An arginine on a helix, with phenylalanines and tyrosines nearby, marked the binding site on our target, a bacterial nucleotidyltransferase domain-containing protein. Nothing here was tested at the bench: structures and effects on binding were all computed.

The target sequence: MIRLKRLPANIEQKLPELSKKLEAHEKVSSFYIFGSLATGNLRPLSDLDFAILLSKGIPKENFFEIELNLRELIESTLKTEEFDLVVLNSAPPGFSYNVLKTGKLLFCKDREQLINFRERVVKYYLDFRYFRDQFTSAFLEGIGYCGRKDR

The starting 90-residue minibinder: SNYEDYSPEDQELIDKAREMAVKVLKEELSERELRNGLLNVEIVEIKGKRFFEIDVFLRSGTEFWLYPLTGLSDEEILEQIRKLVKKALQ

Predicted complex (target, then binder):
């Protein structure tokens, strides 16, 4: 099941207000929208996808509490619980590459932090391609192929 | 290769393969697990044959790739993707 409820009307008009509130939040460093929201093809049943990069120096044990606080802020601003929030500091790097590829950056308070984050994610993706290509080049002759990275 | 660098014919093949991959992945994964999983779909040539190159990066951290053959009927490509996805997820 993709979505149980339609999004409230005028969600896109509320994005500037949300962005301002998140920018004012001392623990939020960068804010992305991604997926259908970023492409402008938002439909009543479309997903709302948000990603944030928390400020440097925040202990990892605090991330969950901060995420809950930010979800409440988003919910109260948009008047919906129907969204996803990704904390990029702890997200899988491969998944984070999709945020960089498809997302739109709404603000950034610490450009050095963001540049370092982007470099780590891109490096991970390139290392993934190298790893995959080693197995693929050894394996294919006239049949389909698949692989999976062990975790 | 960027999507815009492909011929219109290959762009159409890529779009169709992406749609087939999403259809099959929904049979094996919940919508929440698949949400915004990276379906990078390209066409690559390996040892003289053309393959789709499909990368899946799930929110859970699960990462896998599929190389179905191109140049088959839609039904044959779909079934190939189905078999490859089941194998990748075991």
């Amino acid at each position: 099941m993709i979505r149980l409820k339609r999004l409230p009307a005028n969600i896109e008009q509320k994005l500037p207000e949300l962005s301002k509130k998140l920018e004012a939040h001392e623990k939020v460093s960068s804010f992305y929208i991604f997926g259908s929201l970023a492409t402008g093809n938002l439909r009543p049943l479309s997903d709302l996808d948000f990603a944030i990069l928390l400020s440097k120096g925040i202990p990892k044990e605090n991330f969950f509490e901060i995420e809950l606080n930010l979800r409440e802020l988003i919910e109260s601003t948009l008047k919906t619980e129907e969204f996803d929030l990704v904390v990029l500091n702890s997200a899988p790097p491969g998944f984070s590459y999709n945020v960089l590829k498809t997302g739109k950056l709404l603000f950034c308070k610490d450009r050095e932090q963001l540049i370092n984050f982007r470099e780590r994610v891109v490096k991970y993706y390139l290392d993934f391609r190298y790893f995959r290509d080693q197995f693929t080049s050894a394996f294919l002759e006239g049949i389909g192929y698949c692989g999976r990275k062990d975790r | 290769s960027n999507y815009e660098d492909y011929s219109p014919e290959d762009q159409e093949l890529i779009d169709k393969a992406r749609e087939m991959a999403v259809k099959v992945l929904k049979e094996e994964l919940s919508e929440r697990e698949l949400r915004n999983g990276l379906l990078n779909v390209e066409i690559v040539e390996i040892k003289g044959k053309r393959f789709f190159e499909i990368d899946v990066f799930l929110r859970s951290g699960t990462e896998f790739w599929l190389y179905p053959l191109t140049g088959l009927s839609d039904e044959e490509i779909l079934e190939q993707i189905r078999k490859l996805v089941k194998k990748a997820l075991q």

That arginine was the target's Arg132, and the binder laid its strands against the helix carrying it. Each step altered the parent sequence, meaning the best design up to that point.

## Step 1: Glu53→Phe

We begin with Glu53→Phe, flagged as probably far looser in binding than the parent sequence. Glu53, on the binder's second strand, had formed a salt bridge with the target's Arg132, although it also lay near the like-charged Asp133. With phenylalanine, the model found no reliable placement for the binder. Losing the charge pair may have cost too much in this setting.

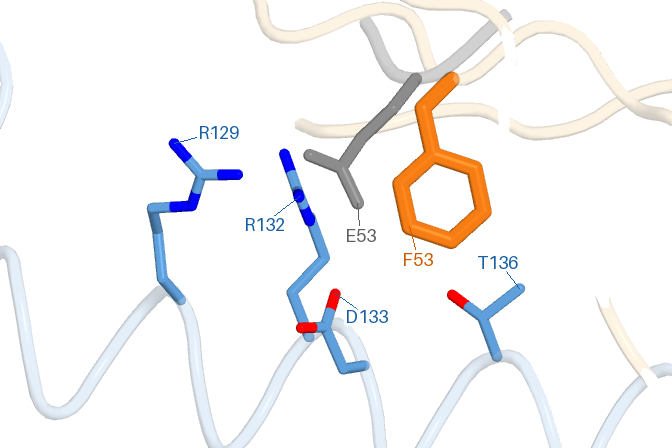
Glu53→Phe beside Arg129, Arg132, Asp133 and Thr136, with the old side chain gray, the new one orange and target residues blue. Only one of the repeated predictions is pictured each time, with dashes for its possible hydrogen bonds; the description keeps to bonds found in a majority of the models.

## Step 2: Ile46→Leu

With Ile46→Leu, the binder likely ranked far below the parent sequence. Ile46, on the first strand, had rested against the target's Thr136 and Leu140, and the variant could not be docked with confidence. Leucine is equally large but branches farther from the backbone, so it may have suited the strand or that surface less well.

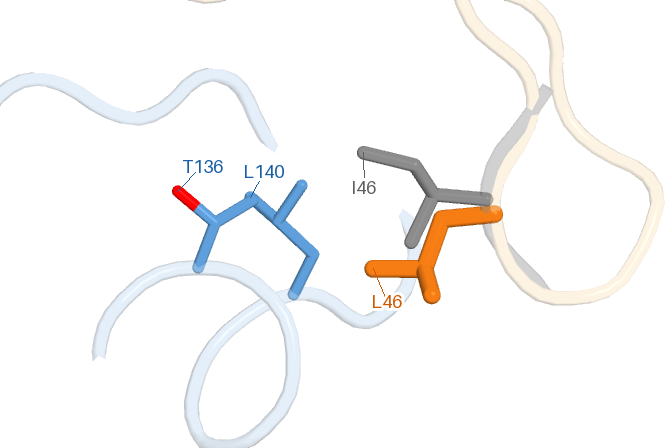
Ile46→Leu, overlaid on the earlier design's pose, near the target's Thr136 and Leu140.

## Step 3: Lys49→Ser

For Lys49→Ser, the predicted binding was much weaker than the parent's. This second-strand lysine had no persistent contact with the target, yet replacing it left the binder's position uncertain. The contacts did not explain the loss.

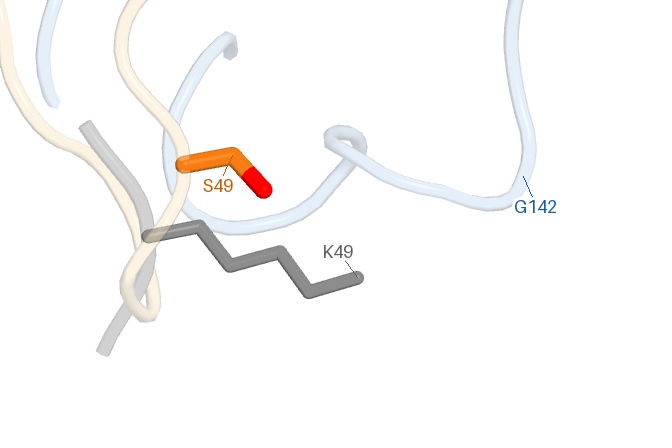
Lys49→Ser with the target's Gly142.

## Step 4: Leu89→Tyr

Leu89→Tyr came out as probably a far looser binder than the parent. Leu89, at the end of the second helix, had hydrogen-bonded to the target's Arg148 through its backbone. Tyrosine could in principle do the same, but no dependable complex emerged. Perhaps its larger ring disturbed the end of the helix.

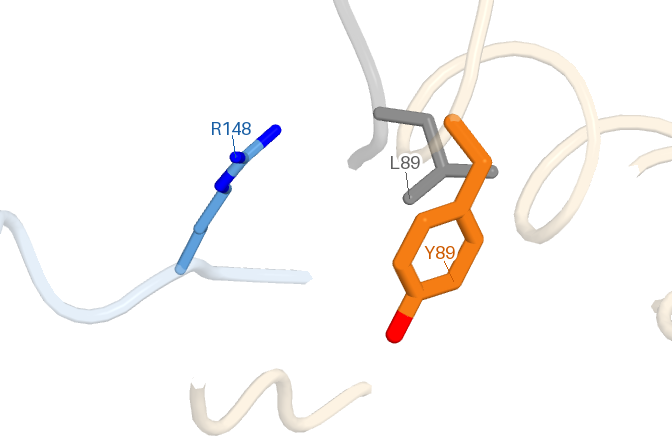
Leu89→Tyr, superimposed on the earlier design's pose, beside the target's Arg148.

## Step 5: Glu31→Pro and Ala88→Leu

With Glu31→Pro and Ala88→Leu together, the binder likely fell well below the parent. Glu31, in a loop, had only grazed the target's Met1 and Ile2. Ala88, on the second helix, had sat against Cys146 and made a backbone hydrogen bond to Arg148. The variant had no convincing binding mode. Proline could have strained the loop, or leucine crowded the helix, but the effects could not be separated.

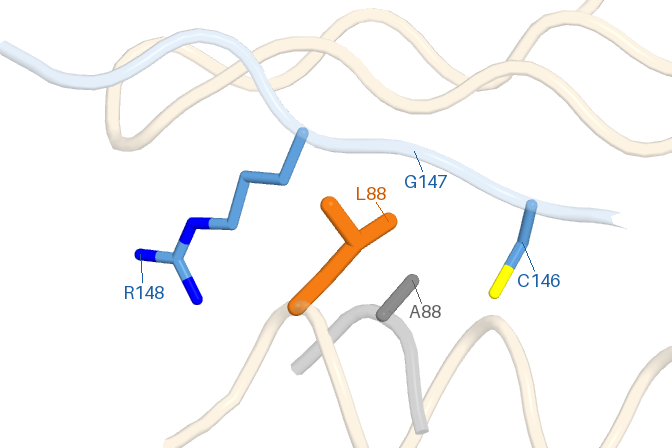
Ala88→Leu, laid over the earlier design's pose, with the target's Cys146, Gly147 and Arg148.

## Step 6: Val44→Lys

The Val44→Lys variant was predicted to bind more strongly than the parent. Valine, on the first strand, had made no lasting contact with the target. Lysine reached toward the target's Arg129 and Arg132, bringing like charges together, so the immediate contacts did not account for the gain. Lys44 was carried forward.

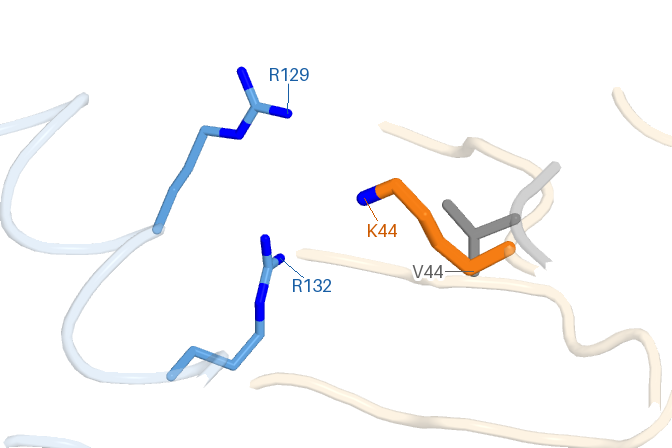
Val44→Lys near the target's Arg129 and Arg132.

## Step 7: Glu53→Asp and Leu69→Ala

The pairing of Glu53→Asp and Leu69→Ala was flagged as probably far looser than the new parent, and its placement was unresolved. Aspartate kept the negative charge but, being one carbon shorter, may have reached the target's Arg132 poorly. Leu69, in a loop, had no regular target contact, though it might have supported the binder's own fold. Either change could have been responsible.

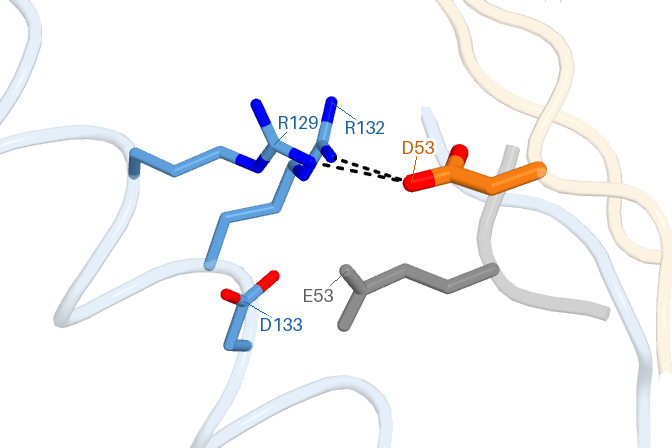
Glu53→Asp with the target's Arg129, Arg132 and Asp133.

## Step 8: Arg59→Lys

With Arg59→Lys, the binder likely ranked far beneath the parent. This loop arginine had paired with the target's Asp84 and leaned on Phe95. Lysine did both and lay near the positive Arg71, as the arginine had in the starting design. Elsewhere, the binder's Phe51 gained contact with the target's Leu140, while its Leu38 lost contact with Tyr97. These differences hardly explained so large a drop, though arginine's broad, flat head may have fitted better.

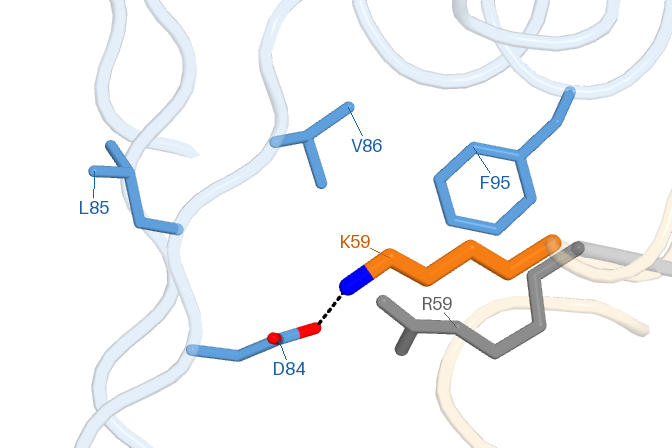
Arg59→Lys among the target's Asp84, Leu85, Val86 and Phe95.

## Step 9: Glu53→Phe

Glu53→Phe was then assessed with Lys44 present, and the variant was expected to bind more strongly than the parent. The salt bridge disappeared, but the ring lay across the target's Arg132, Asp133 and Thr136. Around Arg132, the binder's Glu42 gained a salt bridge and Asp55 gained packing, while Tyr67 let go. The binder's Phe51 also met the target's Leu140.

An aromatic ring can lie comfortably against arginine, and Glu42 plausibly took over the charge pairing. Only Lys44 distinguished this variant from the one in step 1, so the value of phenylalanine apparently depended on its neighbor. Phe53 was kept.

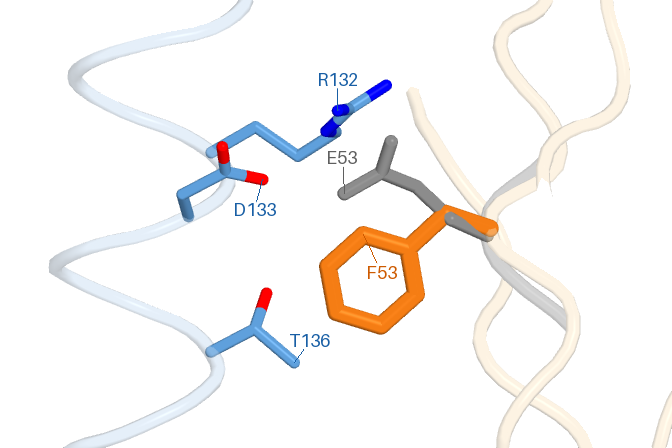
Glu53→Phe against the target's Arg132, Asp133 and Thr136.

## Step 10: Phe57→Gln

Phe57→Gln probably loosened binding greatly relative to the parent. On the second strand, Phe57 had nestled among the target's Gly94, Tyr125 and Phe128. With glutamine, no trustworthy arrangement was found. A flexible, polar side chain was presumably a poor substitute for a flat ring in this aromatic patch.

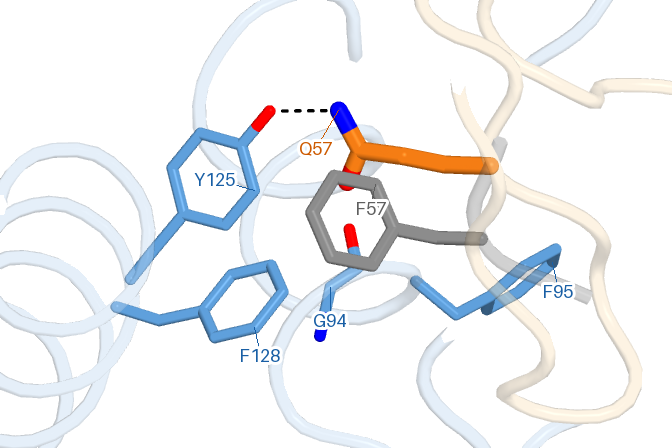
Phe57→Gln with the target's Gly94, Phe95, Tyr125 and Phe128.

## Step 11: Gly37→Ser and Leu38→Trp

With Gly37→Ser and Leu38→Trp, the binder likely ranked above the parent. Loop residue Gly37 had brushed the target's Phe95 and Asn98, and serine brushed only Phe95. Leu38, on the first strand, had lain against Asn98. Tryptophan covered Tyr97, Asn98 and Tyr125 and hydrogen-bonded to the backbone of Gly94, although the binder's Asn36 lost its backbone hydrogen bond to Asn98.

A broad ring with a hydrogen-bond donor seemed well suited to this surface, but neither change was tried alone, so the credit stayed with the pair. Both entered the parent sequence.

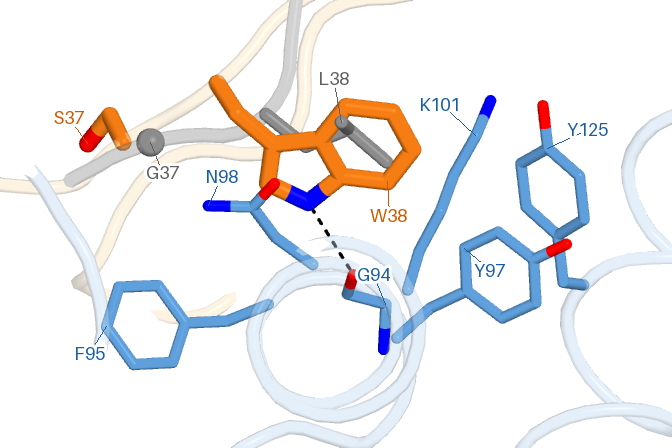
Leu38→Trp and Gly37→Ser beside the target's Gly94, Phe95, Tyr97, Asn98, Lys101 and Tyr125.

## Step 12: Phe57→Leu

For Phe57→Leu, the computed binding was far weaker than the parent's, and the model could not settle on a complex. Leucine preserved the hydrophobic character that had faced the target's Gly94, Tyr125 and Phe128. Taken with the glutamine result, this suggested that the patch needed the size and flatness of a ring.

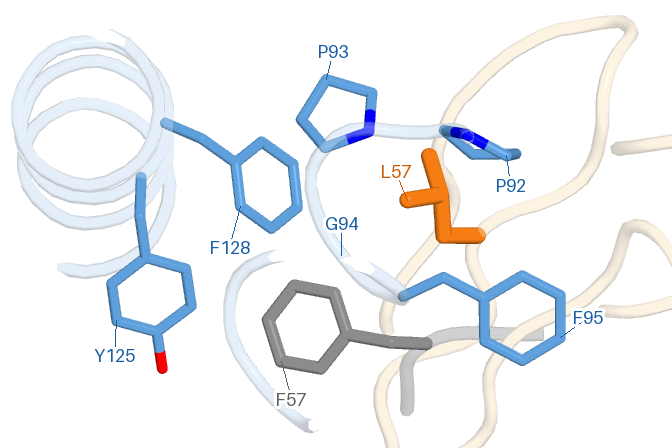
Phe57→Leu with the target's Pro92, Pro93, Gly94, Phe95, Tyr125 and Phe128.

## Step 13: Glu31→Asp and Phe57→Leu

Glu31→Asp combined with Phe57→Leu was flagged as probably much looser than the parent, again without a reliable placement. Glu31 had no consistent target contact by now, while leucine once more removed the ring from the aromatic patch. That loss had been enough on its own, so we learned only that aspartate in the loop did not rescue it.

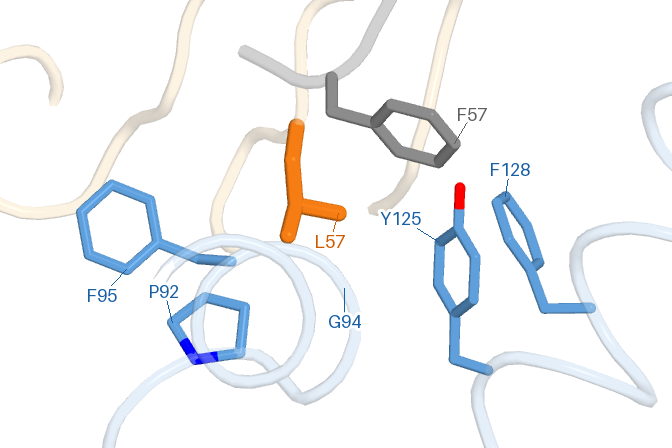
Phe57→Leu near the target's Pro92, Gly94, Phe95, Tyr125 and Phe128.

## Step 14: Phe53→Asn

With Phe53→Asn, the binder likely stood far below the parent. The ring had spanned the target's Arg132 and Thr136, whereas asparagine reached only Arg132, and the binder shifted. Its Phe51 and Pro68 moved onto Thr136, with Pro68 also touching Phe139. Meanwhile, its Lys44 lost packing against Asp133, Phe51 left Tyr145, and Trp65 lost a hydrogen bond to Thr136. The ring had apparently helped hold the strands in position along the target helix.

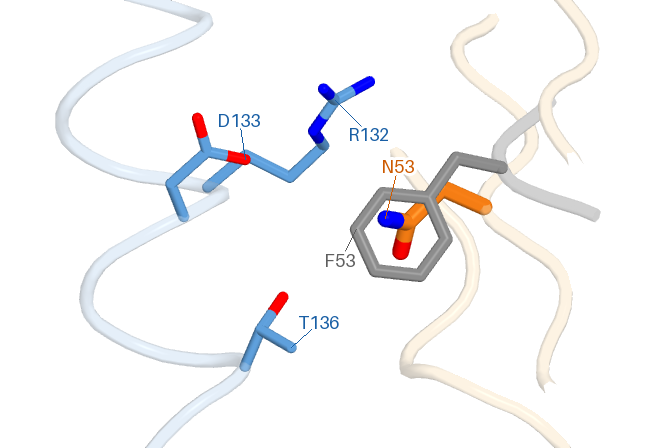
Phe53→Asn beside the target's Arg132, Asp133 and Thr136.

## Step 15: Phe53→Asp

The Phe53→Asp variant was predicted to bind far less strongly than the parent, and its position on the target was unclear. A negative charge might seem a natural partner for the target's Arg132. But aspartate gave up the ring that had reached Thr136, and it may also have been repelled by Asp133.

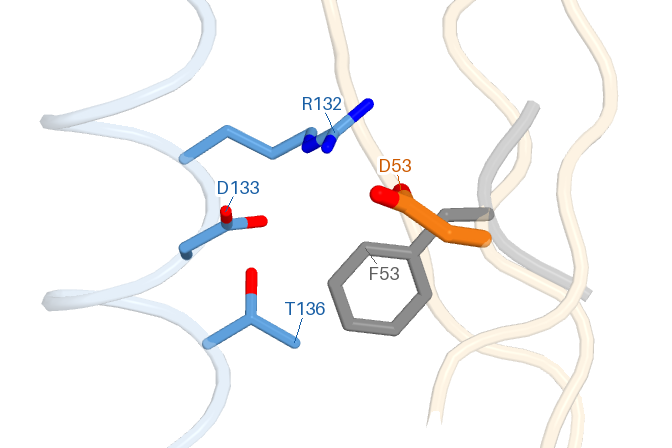
Phe53→Asp, overlaid on the earlier design's pose, with the target's Arg132, Asp133 and Thr136.

## The design and its target

The best design came from step 11 and carried Gly37→Ser, Leu38→Trp, Val44→Lys and Glu53→Phe. It was predicted to bind far better than the start, with a confidently modelled interface.

Its sequence: SNYEDYSPEDQELIDKAREMAVKVLKEELSERELRNSWLNVEIKEIKGKRFFFIDVFLRSGTEFWLYPLTGLSDEEILEQIRKLVKKALQ

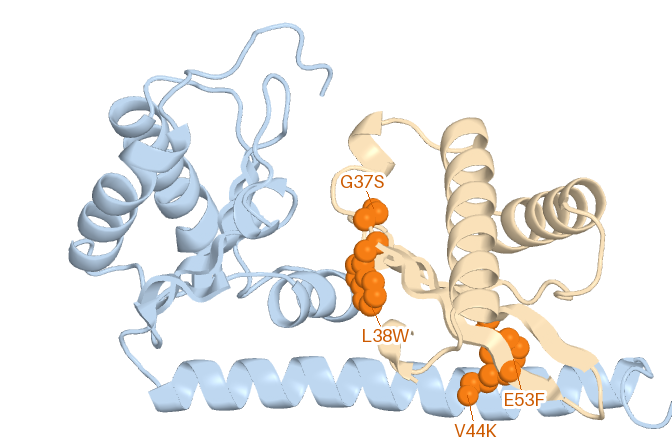
The whole final complex, with the target pale blue, the binder pale orange and side chains that differ from the start as orange spheres.

So what did this target want? The predictions favored aromatic rings along the binder's strands. Phe57 sat among the target's Gly94, Tyr125 and Phe128, and Trp38, introduced with Ser37, covered Tyr97, Asn98 and Tyr125. Phe53 spanned Arg132 and Thr136, but was favored only with Lys44 present. The binder's Phe51, Trp65 and Tyr67, never varied, extended the packing along the target helix.

Charge pairs surrounded those rings in the final model. The binder's Glu42 and Asp55 engaged the target's Arg132, and Lys44 now paired with Asp133, a possible reason for its benefit. In the binder's loops, Arg35 paired with the target's Asp47 and Asp49, and Arg59 with Asp84.

The predictions argued against short polar side chains at binder position 53, and against leucine or glutamine at 57. They also favored leaving Ile46, Lys49, Arg59 and Leu89 as they were, although only one replacement was tried for each. On this surface, even swapping isoleucine for leucine, or arginine for lysine, carried a large predicted cost.